Side-chain substitutions in a minibinder directed at toxin HigB-2

The target is toxin HigB-2 from Methanosarcinales.

Target sequence: MVDVKFEAVPEFRKELKKLSKKYRSLNNDFENFQKVLTKTLPNHTSGTFEISGLGANVKTPIYKVKNFRSRDFRGKGCRSGFRIIYAHMQDSEKIIFIEIYHKSNKSNHVVETIKKYFEEI

Starting binder sequence: SEEIEIYKKMTETEEGLERVAQMIYDAISNGDFEEAEILLEAFPKEDEDYLYFKILYEVNKEESQ

Predicted starting complex, target first:
Amino acid sequence: MVDVKFEAVPEFRKELKKLSKKYRSLNNDFENFQKVLTKTLPNHTSGTFEISGLGANVKTPIYKVKNFRSRDFRGKGCRSGFRIIYAHMQDSEKIIFIEIYHKSNKSNHVVETIKKYFEEI
Amino acid sequence: SEEIEIYKKMTETEEGLERVAQMIYDAISNGDFEEAEILLEAFPKEDEDYLYFKILYEVNKEESQ
């Protein structure tokens, strides 16, 4: 069993708090996701994709979760409509959550937030 | 059991499969592990969500003890 350390940047914490006021199951759904991810790493969960096009100076692998299961949503295809962005620090088995949003509020993730924390140089 | 066969039939359509998937997640989230186990028995093991549900079921059931 590999111990996984979960951290989050301030932007993620702010958005999670904001969304959880509207979506009352979200904190529990997020906790469930972390439990599963702990067991699947170094493999990621189904419906999780590495983000490309971040430039050569972002060397840490960054992932987007598109198949997030939630009690508050019963969508087809992308399930709940929540999107989670995280970095996987492979050397230390650390997950750093960067962004959470619902597709009804945003069309895509914000590359600037990723670069703020993970762009080298 | 007769319940398992009913749920297996539901998974034969895309809509029914998603409904059973949501029932599994809801049951685990509610701590209804007996119901979750019945639903998981019916759920296709080759489905991409099966491993997610199986792991979550096992973790949450162990925590409830």
């Amino acid at each position: 069993m590999v111990d996984v350390k979960f951290e989050a940047v301030p932007e993620f914490r702010k958005e999670l708090k904001k969304l959880s006021k509207k979506y009352r199951s979200l904190n529990n759904d997020f906790e469930n996701f972390q439990k599963v991810l702990t067991k699947t790493l170094p493999n990621h969960t189904s419906g999780t994709f590495e983000i490309s096009g971040l430039g050569a100076n972002v060397k840490t692998p960054i992932y987007k979760v598109k198949n997030f299961r939630s009690r508050d949503f019963r969508g087809k295809g992308c399930r709940s409509g929540f999107r989670i962005i995280y970095a996987h620090m492979q050397d230390s088995e650390k997950i750093i959550f960067i962004e959470i949003y619902h597709k009804s509020n945003k069309s895509n993730h914000v590359v600037e937030t990723i670069k703020k924390y993970f762009e080298e140089i | 059991s007769e319940e398992i066969e009913i749920y297996k039939k539901m998974t034969e359509t895309e809509e029914g499969l998603e409904r059973v998937a949501q029932m599994i997640y809801d049951a685990i989230s509610n701590g209804d592990f007996e119901e979750a186990e019945i639903l998981l028995e019916a759920f296709p093991k080759e489905d991409e969500d099966y491993l997610y549900f199986k792991i979550l079921y096992e973790v949450n059931k162990e925590e409830s003890q």

All structures and outcomes described here are predictions computed from a structural model, and none has been verified by measurement.

The first candidate carries p.Ile55Trp/p.Val59Tyr, and its predicted recognition of the target is far poorer than that of the starting binder. In binder helix 4, Ile55 lies against target Val36 and Lys39, and Val59 against target Lys35 and Lys39. With aromatic rings at both positions, the binder cannot be placed reliably. The pair may be too bulky for this helical surface. The starting binder remains the working design.

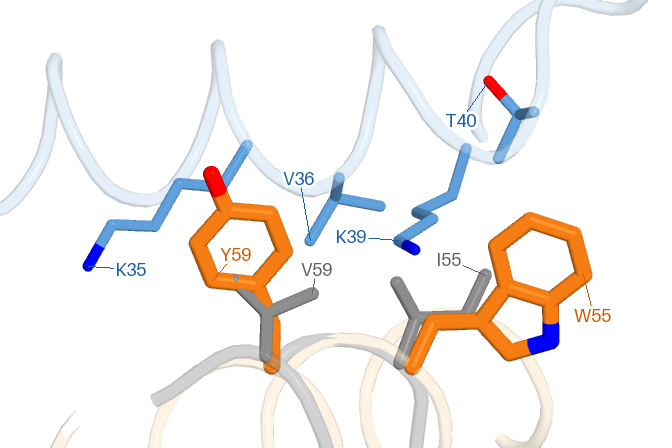
The p.Ile55Trp/p.Val59Tyr sites, with old side chains in gray, new ones in orange, and target Lys35, Val36, Lys39 and Thr40 in blue. Only one of the repeated predictions is pictured each time, with dashes for its possible hydrogen bonds; the text counts only contacts that most of the models share.

The computed verdict on p.Asp49Pro/p.Ile55Glu is greatly reduced binding, and the pair is dropped. Binder Asp49 forms a hydrogen bond to target Asn67 and a salt bridge to target Arg69, whereas proline makes no lasting contact. Binder Glu55 still meets target Val36 and Lys39, but brings a charge beside the nonpolar valine. Either change could account for the loss.

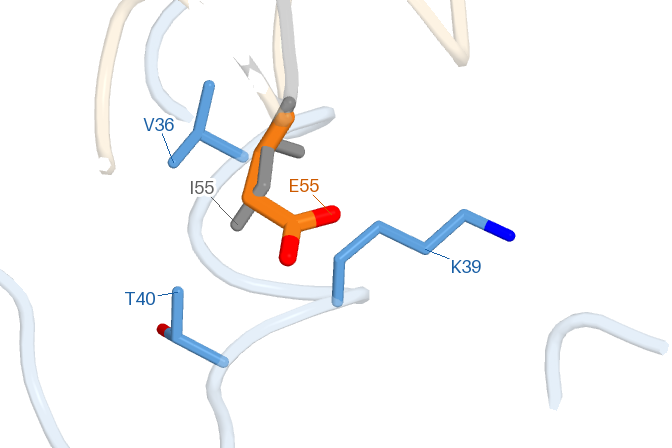
The p.Ile55Glu site with target Val36, Lys39 and Thr40.

The p.Glu15Phe/p.Ala21Glu candidate is expected to bind about as tightly as the working design, which stays in place. Binder position 15, in helix 2, has no stable contact with either side chain. Binder Ala21 grazes target Arg69, and its replacement only grazes target Gly77 and Cys78. Binder Tyr25 gains contact with target Cys78, while binder Glu48 loses its hydrogen bond to target Ser46.

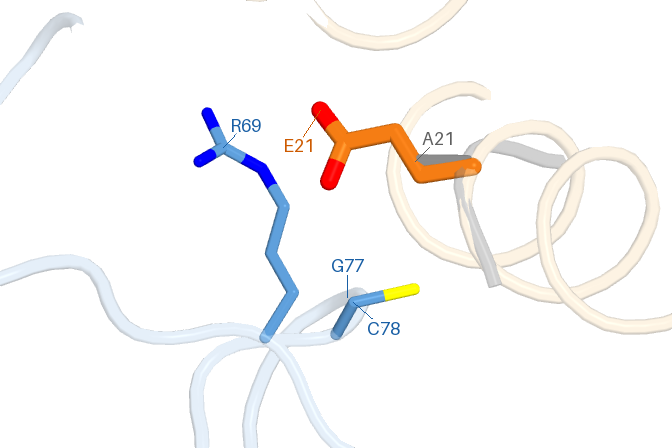
The p.Ala21Glu site with target Arg69, Gly77 and Cys78.

The modeled complex suggests that p.Asp26Asn/p.Lys61Leu tightens binding, and this candidate becomes the working design. Binder Asp26, in helix 2, pairs with target Arg71 and Arg74, whereas asparagine only brushes Arg71. Binder position 61 makes no sustained contact before or after. A hydrogen bond appears between binder Ser29 and target Asn32, but the contacts do not readily explain a gain that sacrifices salt bridges.

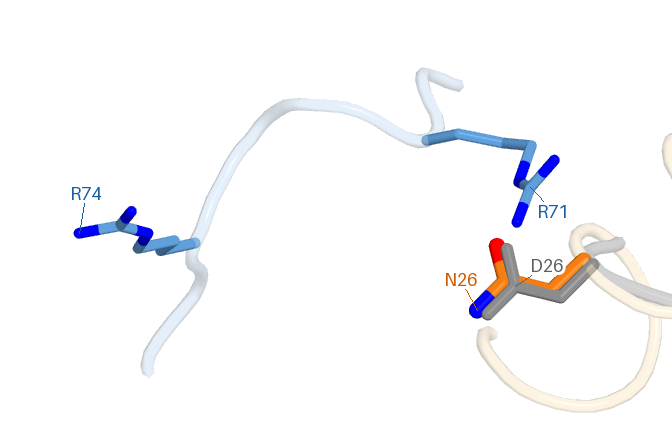
The p.Asp26Asn site with target Arg71 and Arg74.

The substitution p.Asn30Asp is predicted to enhance affinity and is carried forward. Binder Asn30, in helix 2, hydrogen-bonds to target Arg71. Aspartate has nearly the same shape but forms a salt bridge with that arginine, which probably explains the benefit. Nearby, binder Asn26 settles against target Arg71 and hydrogen-bonds to the backbone of target Asp72, although binder Ser29 lets go of target Asn32.

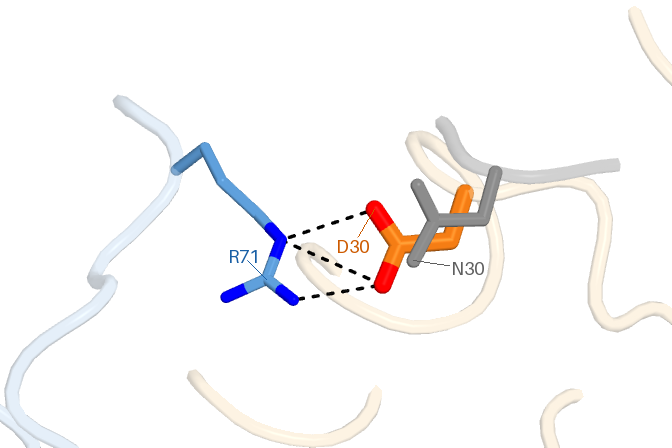
The p.Asn30Asp site with target Arg71.

The binder bearing p.Tyr52Phe/p.Glu63Tyr is modeled to engage the target less tightly than the working design and is set aside. In helix 4, binder Tyr52 rests against target Phe33, Val36 and Thr45. Phenylalanine, lacking the hydroxyl, contacts target Val36, Thr45 and Arg69 but misses Phe33. At binder position 63, tyrosine touches target Lys35 but cannot keep the salt bridge. The two effects are not separated here.

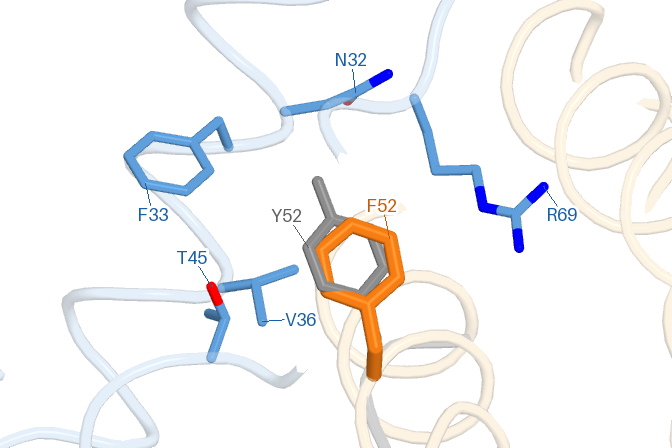
The p.Tyr52Phe site with target Asn32, Phe33, Val36, Thr45 and Arg69.

In the p.Glu63Gln candidate, predicted recognition of the target is essentially intact, and the working design is unchanged. The salt bridge to target Lys35 becomes a hydrogen bond, and binder Ser29 regains its bond to target Asn32. A negative charge at binder position 63 thus seems dispensable, so its loss alone is unlikely to explain the preceding result.

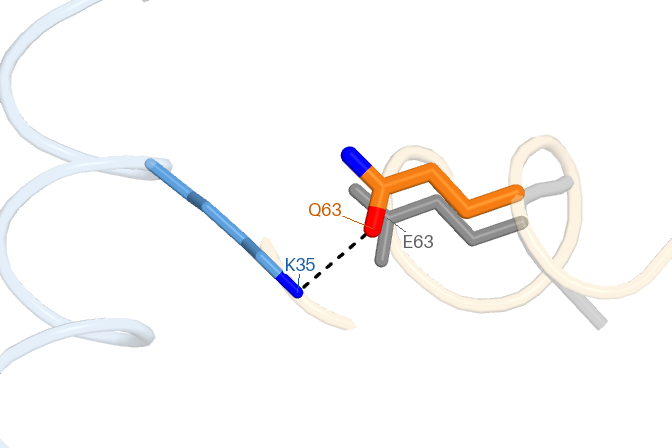
The p.Glu63Gln site with target Lys35.

For p.Glu18Lys/p.Tyr25Ile, the predicted verdict is reduced binding, and neither helix 2 substitution is kept. Binder Glu18 pairs with target Arg69, while lysine finds no stable partner. Binder Tyr25 hydrogen-bonds to target Asp29 and Asn32 and lies along the target loop from Arg69 to Arg71. Isoleucine, with neither ring nor hydroxyl, retains only Arg69. Both losses plausibly contribute.

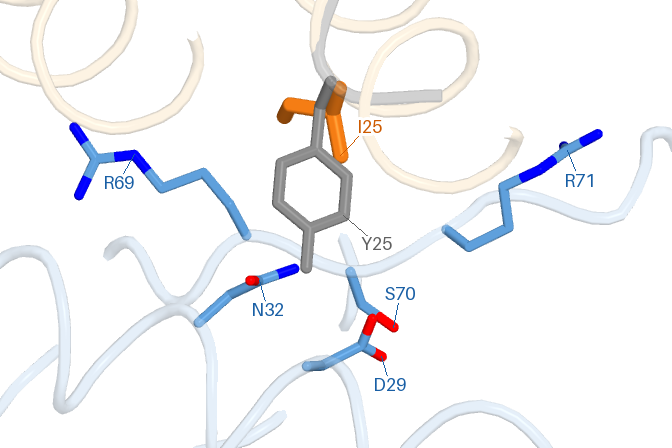
The p.Tyr25Ile site with target Asp29, Asn32, Arg69, Ser70 and Arg71.

Taken together, p.Glu18Met/p.Gln22Gly are expected to give tighter binding, and both enter the working design. Binder position 18 exchanges its salt bridge with target Arg69 for methionine contact with target Lys76. Binder position 22 gives up hydrogen bonds to target Arg69 and the Ser70 backbone, leaving glycine in faint contact with target Asp72, Gly77 and Cys78. Meanwhile, binder Tyr25 gains a hydrogen bond to the backbone of target Arg69 and contact with target Cys78. Removing the glutamine side chain may let the target loop fit more closely against helix 2, though neither substitution is tested alone.

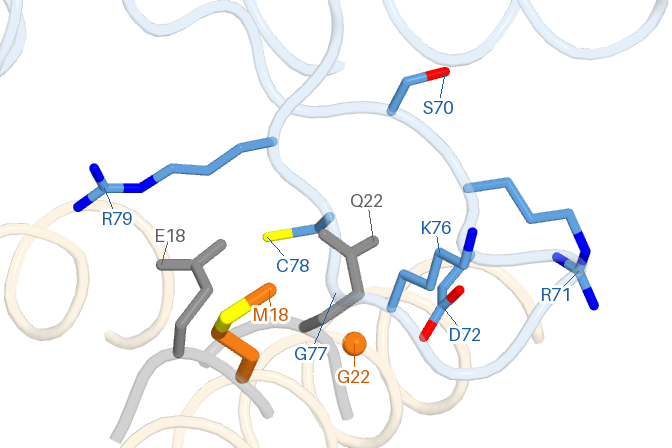
The p.Glu18Met/p.Gln22Gly sites with target Ser70 to Asp72 and Lys76 to Arg79.

Modeling suggests that p.Met18Glu/p.Glu63Lys leaves binding about the same, so the working design stands. The restored binder Glu18 only skims target Lys76 and Gly77, and binder Lys63 replaces the salt bridge to target Lys35 with a nearby like charge. Unless these effects cancel, neither matters much, which points to binder Gly22 as the likelier source of the preceding gain.

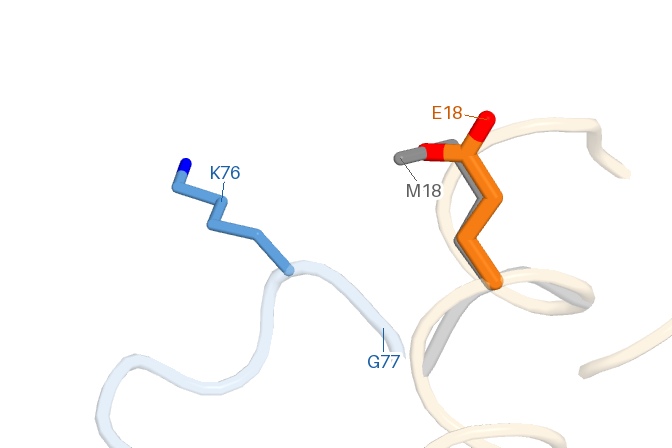
The p.Met18Glu site with target Lys76 and Gly77.

Compared with the working design, p.Ala21Pro/p.Tyr25Phe is predicted to reduce affinity sharply and is rejected. Binder Phe25 keeps the ring contacts with the target loop but cannot hydrogen-bond to target Asp29 and Asn32. At binder position 21, a light touch on target Cys78 gives way to proline contact with target Gly77, and binder Asn26 loses its hold on target Asp72. The missing hydroxyl, distortion of helix 2 by proline, or both may be responsible.

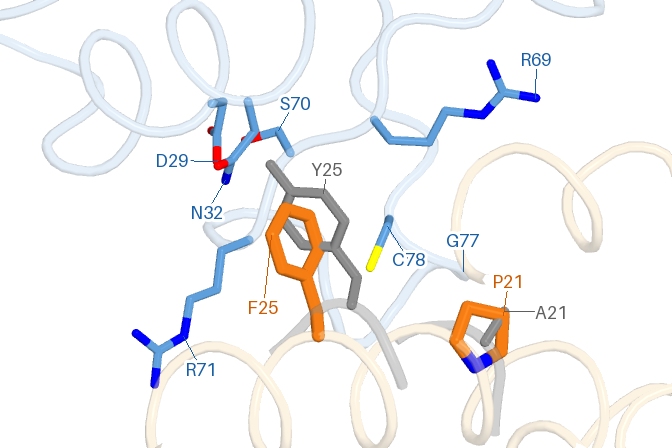
The p.Ala21Pro/p.Tyr25Phe sites with target Asp29, Asn32, Arg69 to Arg71, Gly77 and Cys78.

With p.Arg19Lys/p.Leu56Arg, the binder is predicted to engage the target less tightly, and the pair is discarded. Binder position 19 stays peripheral, near target Gly75. Binder Arg56 keeps the leucine's contacts with target Asn32 and Val36 and adds a hydrogen bond to Asn32, as does binder Asn60. However, binder Tyr25 and Ser29 lose their bonds to that same residue. The arginine may be disrupting a more favorable polar network.

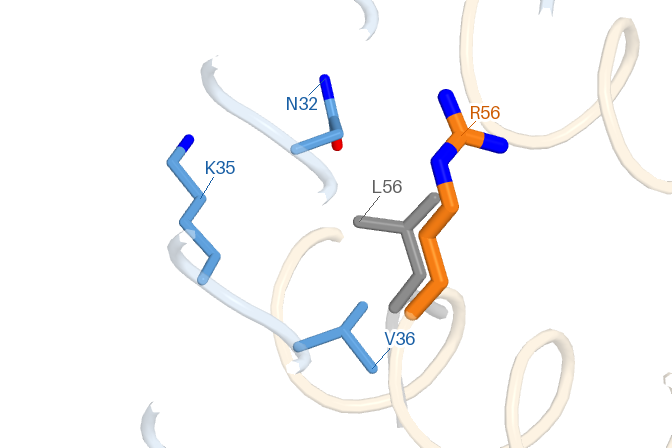
The p.Leu56Arg site with target Asn32, Lys35 and Val36.

In the p.Ser29Glu/p.Asp49Glu candidate, computed recognition is poorer, and the working design is retained. Binder Glu29 keeps the serine's hydrogen bond to target Asn32 and adds target Asn28, but brings its negative charge close to target Asp29. Binder Glu49 keeps target Asn67 and Arg69 as partners and gains Ser46, but loses the salt bridge to target Arg79. Neighboring binder Glu48 also loses hydrogen bonds. Repulsion at one site and excess length at the other are both plausible causes.

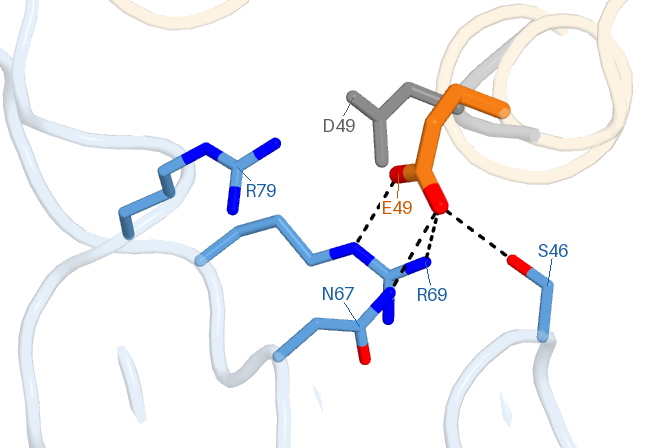
The p.Asp49Glu site with target Ser46, Asn67, Arg69 and Arg79.

The modeled verdict on p.Tyr25His/p.Glu63Trp is much weaker binding, and the pair is not adopted. Binder His25 still lies along the target loop but lacks the tyrosine's hydrogen bonds to target Asp29, Asn32 and the Arg69 backbone. Binder Trp63 hardly reaches target Lys35, the former salt-bridge partner. Since position 63 tolerates glutamine and lysine, the histidine is the stronger suspect, although a cost from the bulky tryptophan remains possible.

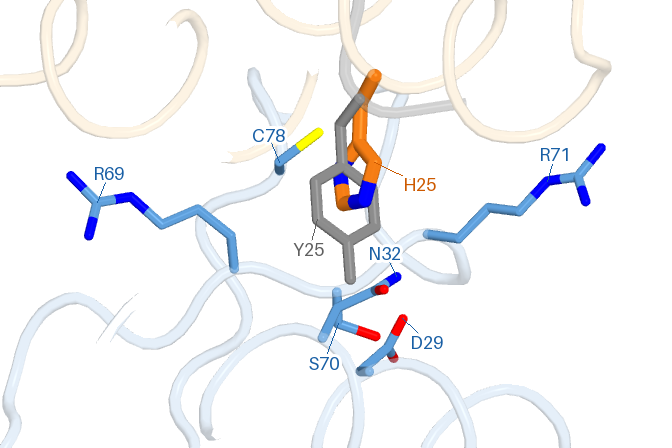
The p.Tyr25His site with target Asp29, Asn32, Arg69 to Arg71 and Cys78.

The p.Tyr25Gln/p.Glu48Gln candidate is expected to bind far less tightly than the working design and goes no further. It removes the ring of binder Tyr25 and the charge of binder Glu48, a loop residue that contacts target Ser46 and Asn67 and pairs with target Arg79. No dependable binding arrangement emerges, so the new contacts are unknown. A flexible amide probably cannot bridge the target's helix and loop as tyrosine does.

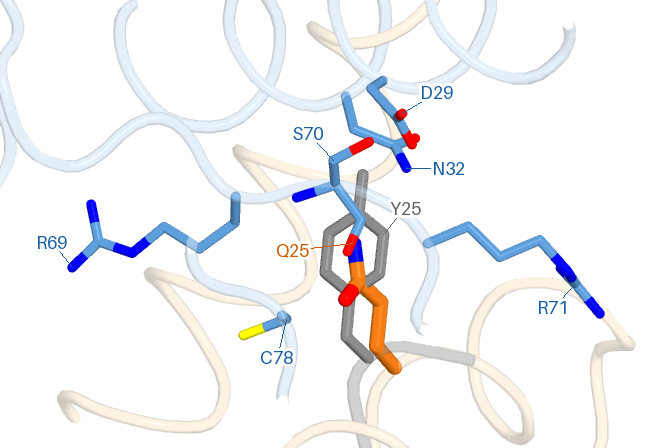
The p.Tyr25Gln site, with the variant laid onto the earlier design's pose, beside target Asp29, Asn32, Arg69 to Arg71 and Cys78.

The model suggests that p.Phe53Asp loosens binding greatly, so phenylalanine stays. Binder Phe53, in helix 4, lies against target Cys78, and with aspartate the binder's placement becomes uncertain. That modest contact hardly explains so large a loss. The ring may also support the binder's own hydrophobic core, where a charge would be costly.

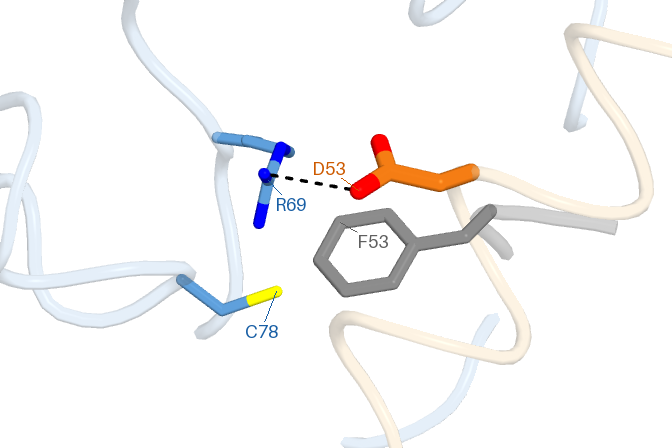
The p.Phe53Asp site with target Arg69 and Cys78.

The pair p.Asn26Gln/p.Leu56Phe is predicted to lower affinity and is not kept. Binder Gln26 hydrogen-bonds to target Arg71 and Arg74 but gives up the asparagine's close fit and its bond to the backbone of target Asp72. Binder Phe56 meets target Asn32 and Val36, as leucine does. Binder Tyr25 loses its bond to the target Arg69 backbone, and binder Ser29 its bond to target Asn32, suggesting that one or both larger side chains disturb their neighbors.

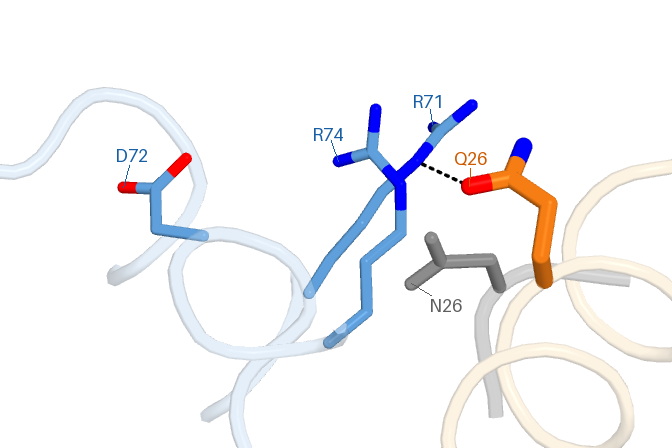
The p.Asn26Gln site with target Arg71, Asp72 and Arg74.

The best design overall carries p.Glu18Met/p.Gln22Gly/p.Asp26Asn/p.Asn30Asp/p.Lys61Leu. It is predicted to bind far better than the starting binder, and its interface is modeled with confidence.

Final binder sequence: SEEIEIYKKMTETEEGLMRVAGMIYNAISDGDFEEAEILLEAFPKEDEDYLYFKILYEVNLEESQ

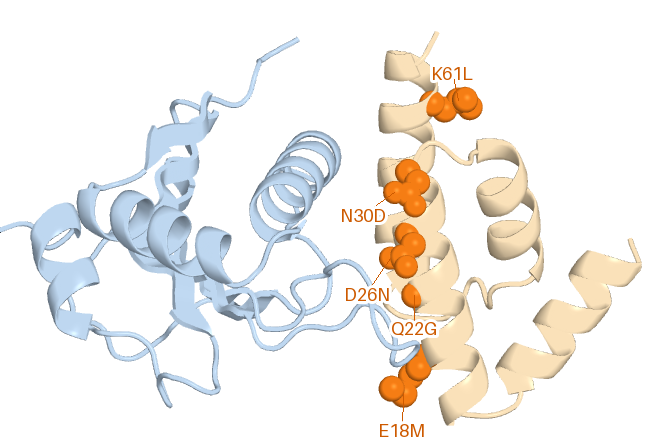
The whole final complex, with the target in pale blue, the binder in pale orange, and side chains that differ from the start as orange spheres.

The predictions favor a binder whose helix 2 fits closely against the target loop from Arg69 to Arg79. Binder Tyr25 appears central, with a ring for that loop and a hydroxyl for target Asp29 and Asn32. Every candidate replacing it fares worse, though each also carries a second substitution. Around it, the favored binder residues are compact: glycine at 22, asparagine at 26 for the target Asp72 backbone, serine at 29 for target Asn32, and aspartate at 30 for target Arg71.

In and just before helix 4, the predictions favor acidic binder Glu48 and Asp49 facing the patch of target Asn67, Arg69 and Arg79. They also favor aromatic binder Tyr52 and Phe53, and aliphatic binder Ile55, Leu56 and Val59 along the target helix around Val36. Binder positions 18 and 63 seem more permissive. The changes they disfavor, mostly on evidence from paired substitutions, are proline in the interface helices, added bulk or charge on the nonpolar face of helix 4, an acid beside target Asp29, and longer side chains that gain hydrogen bonds at their neighbors' expense.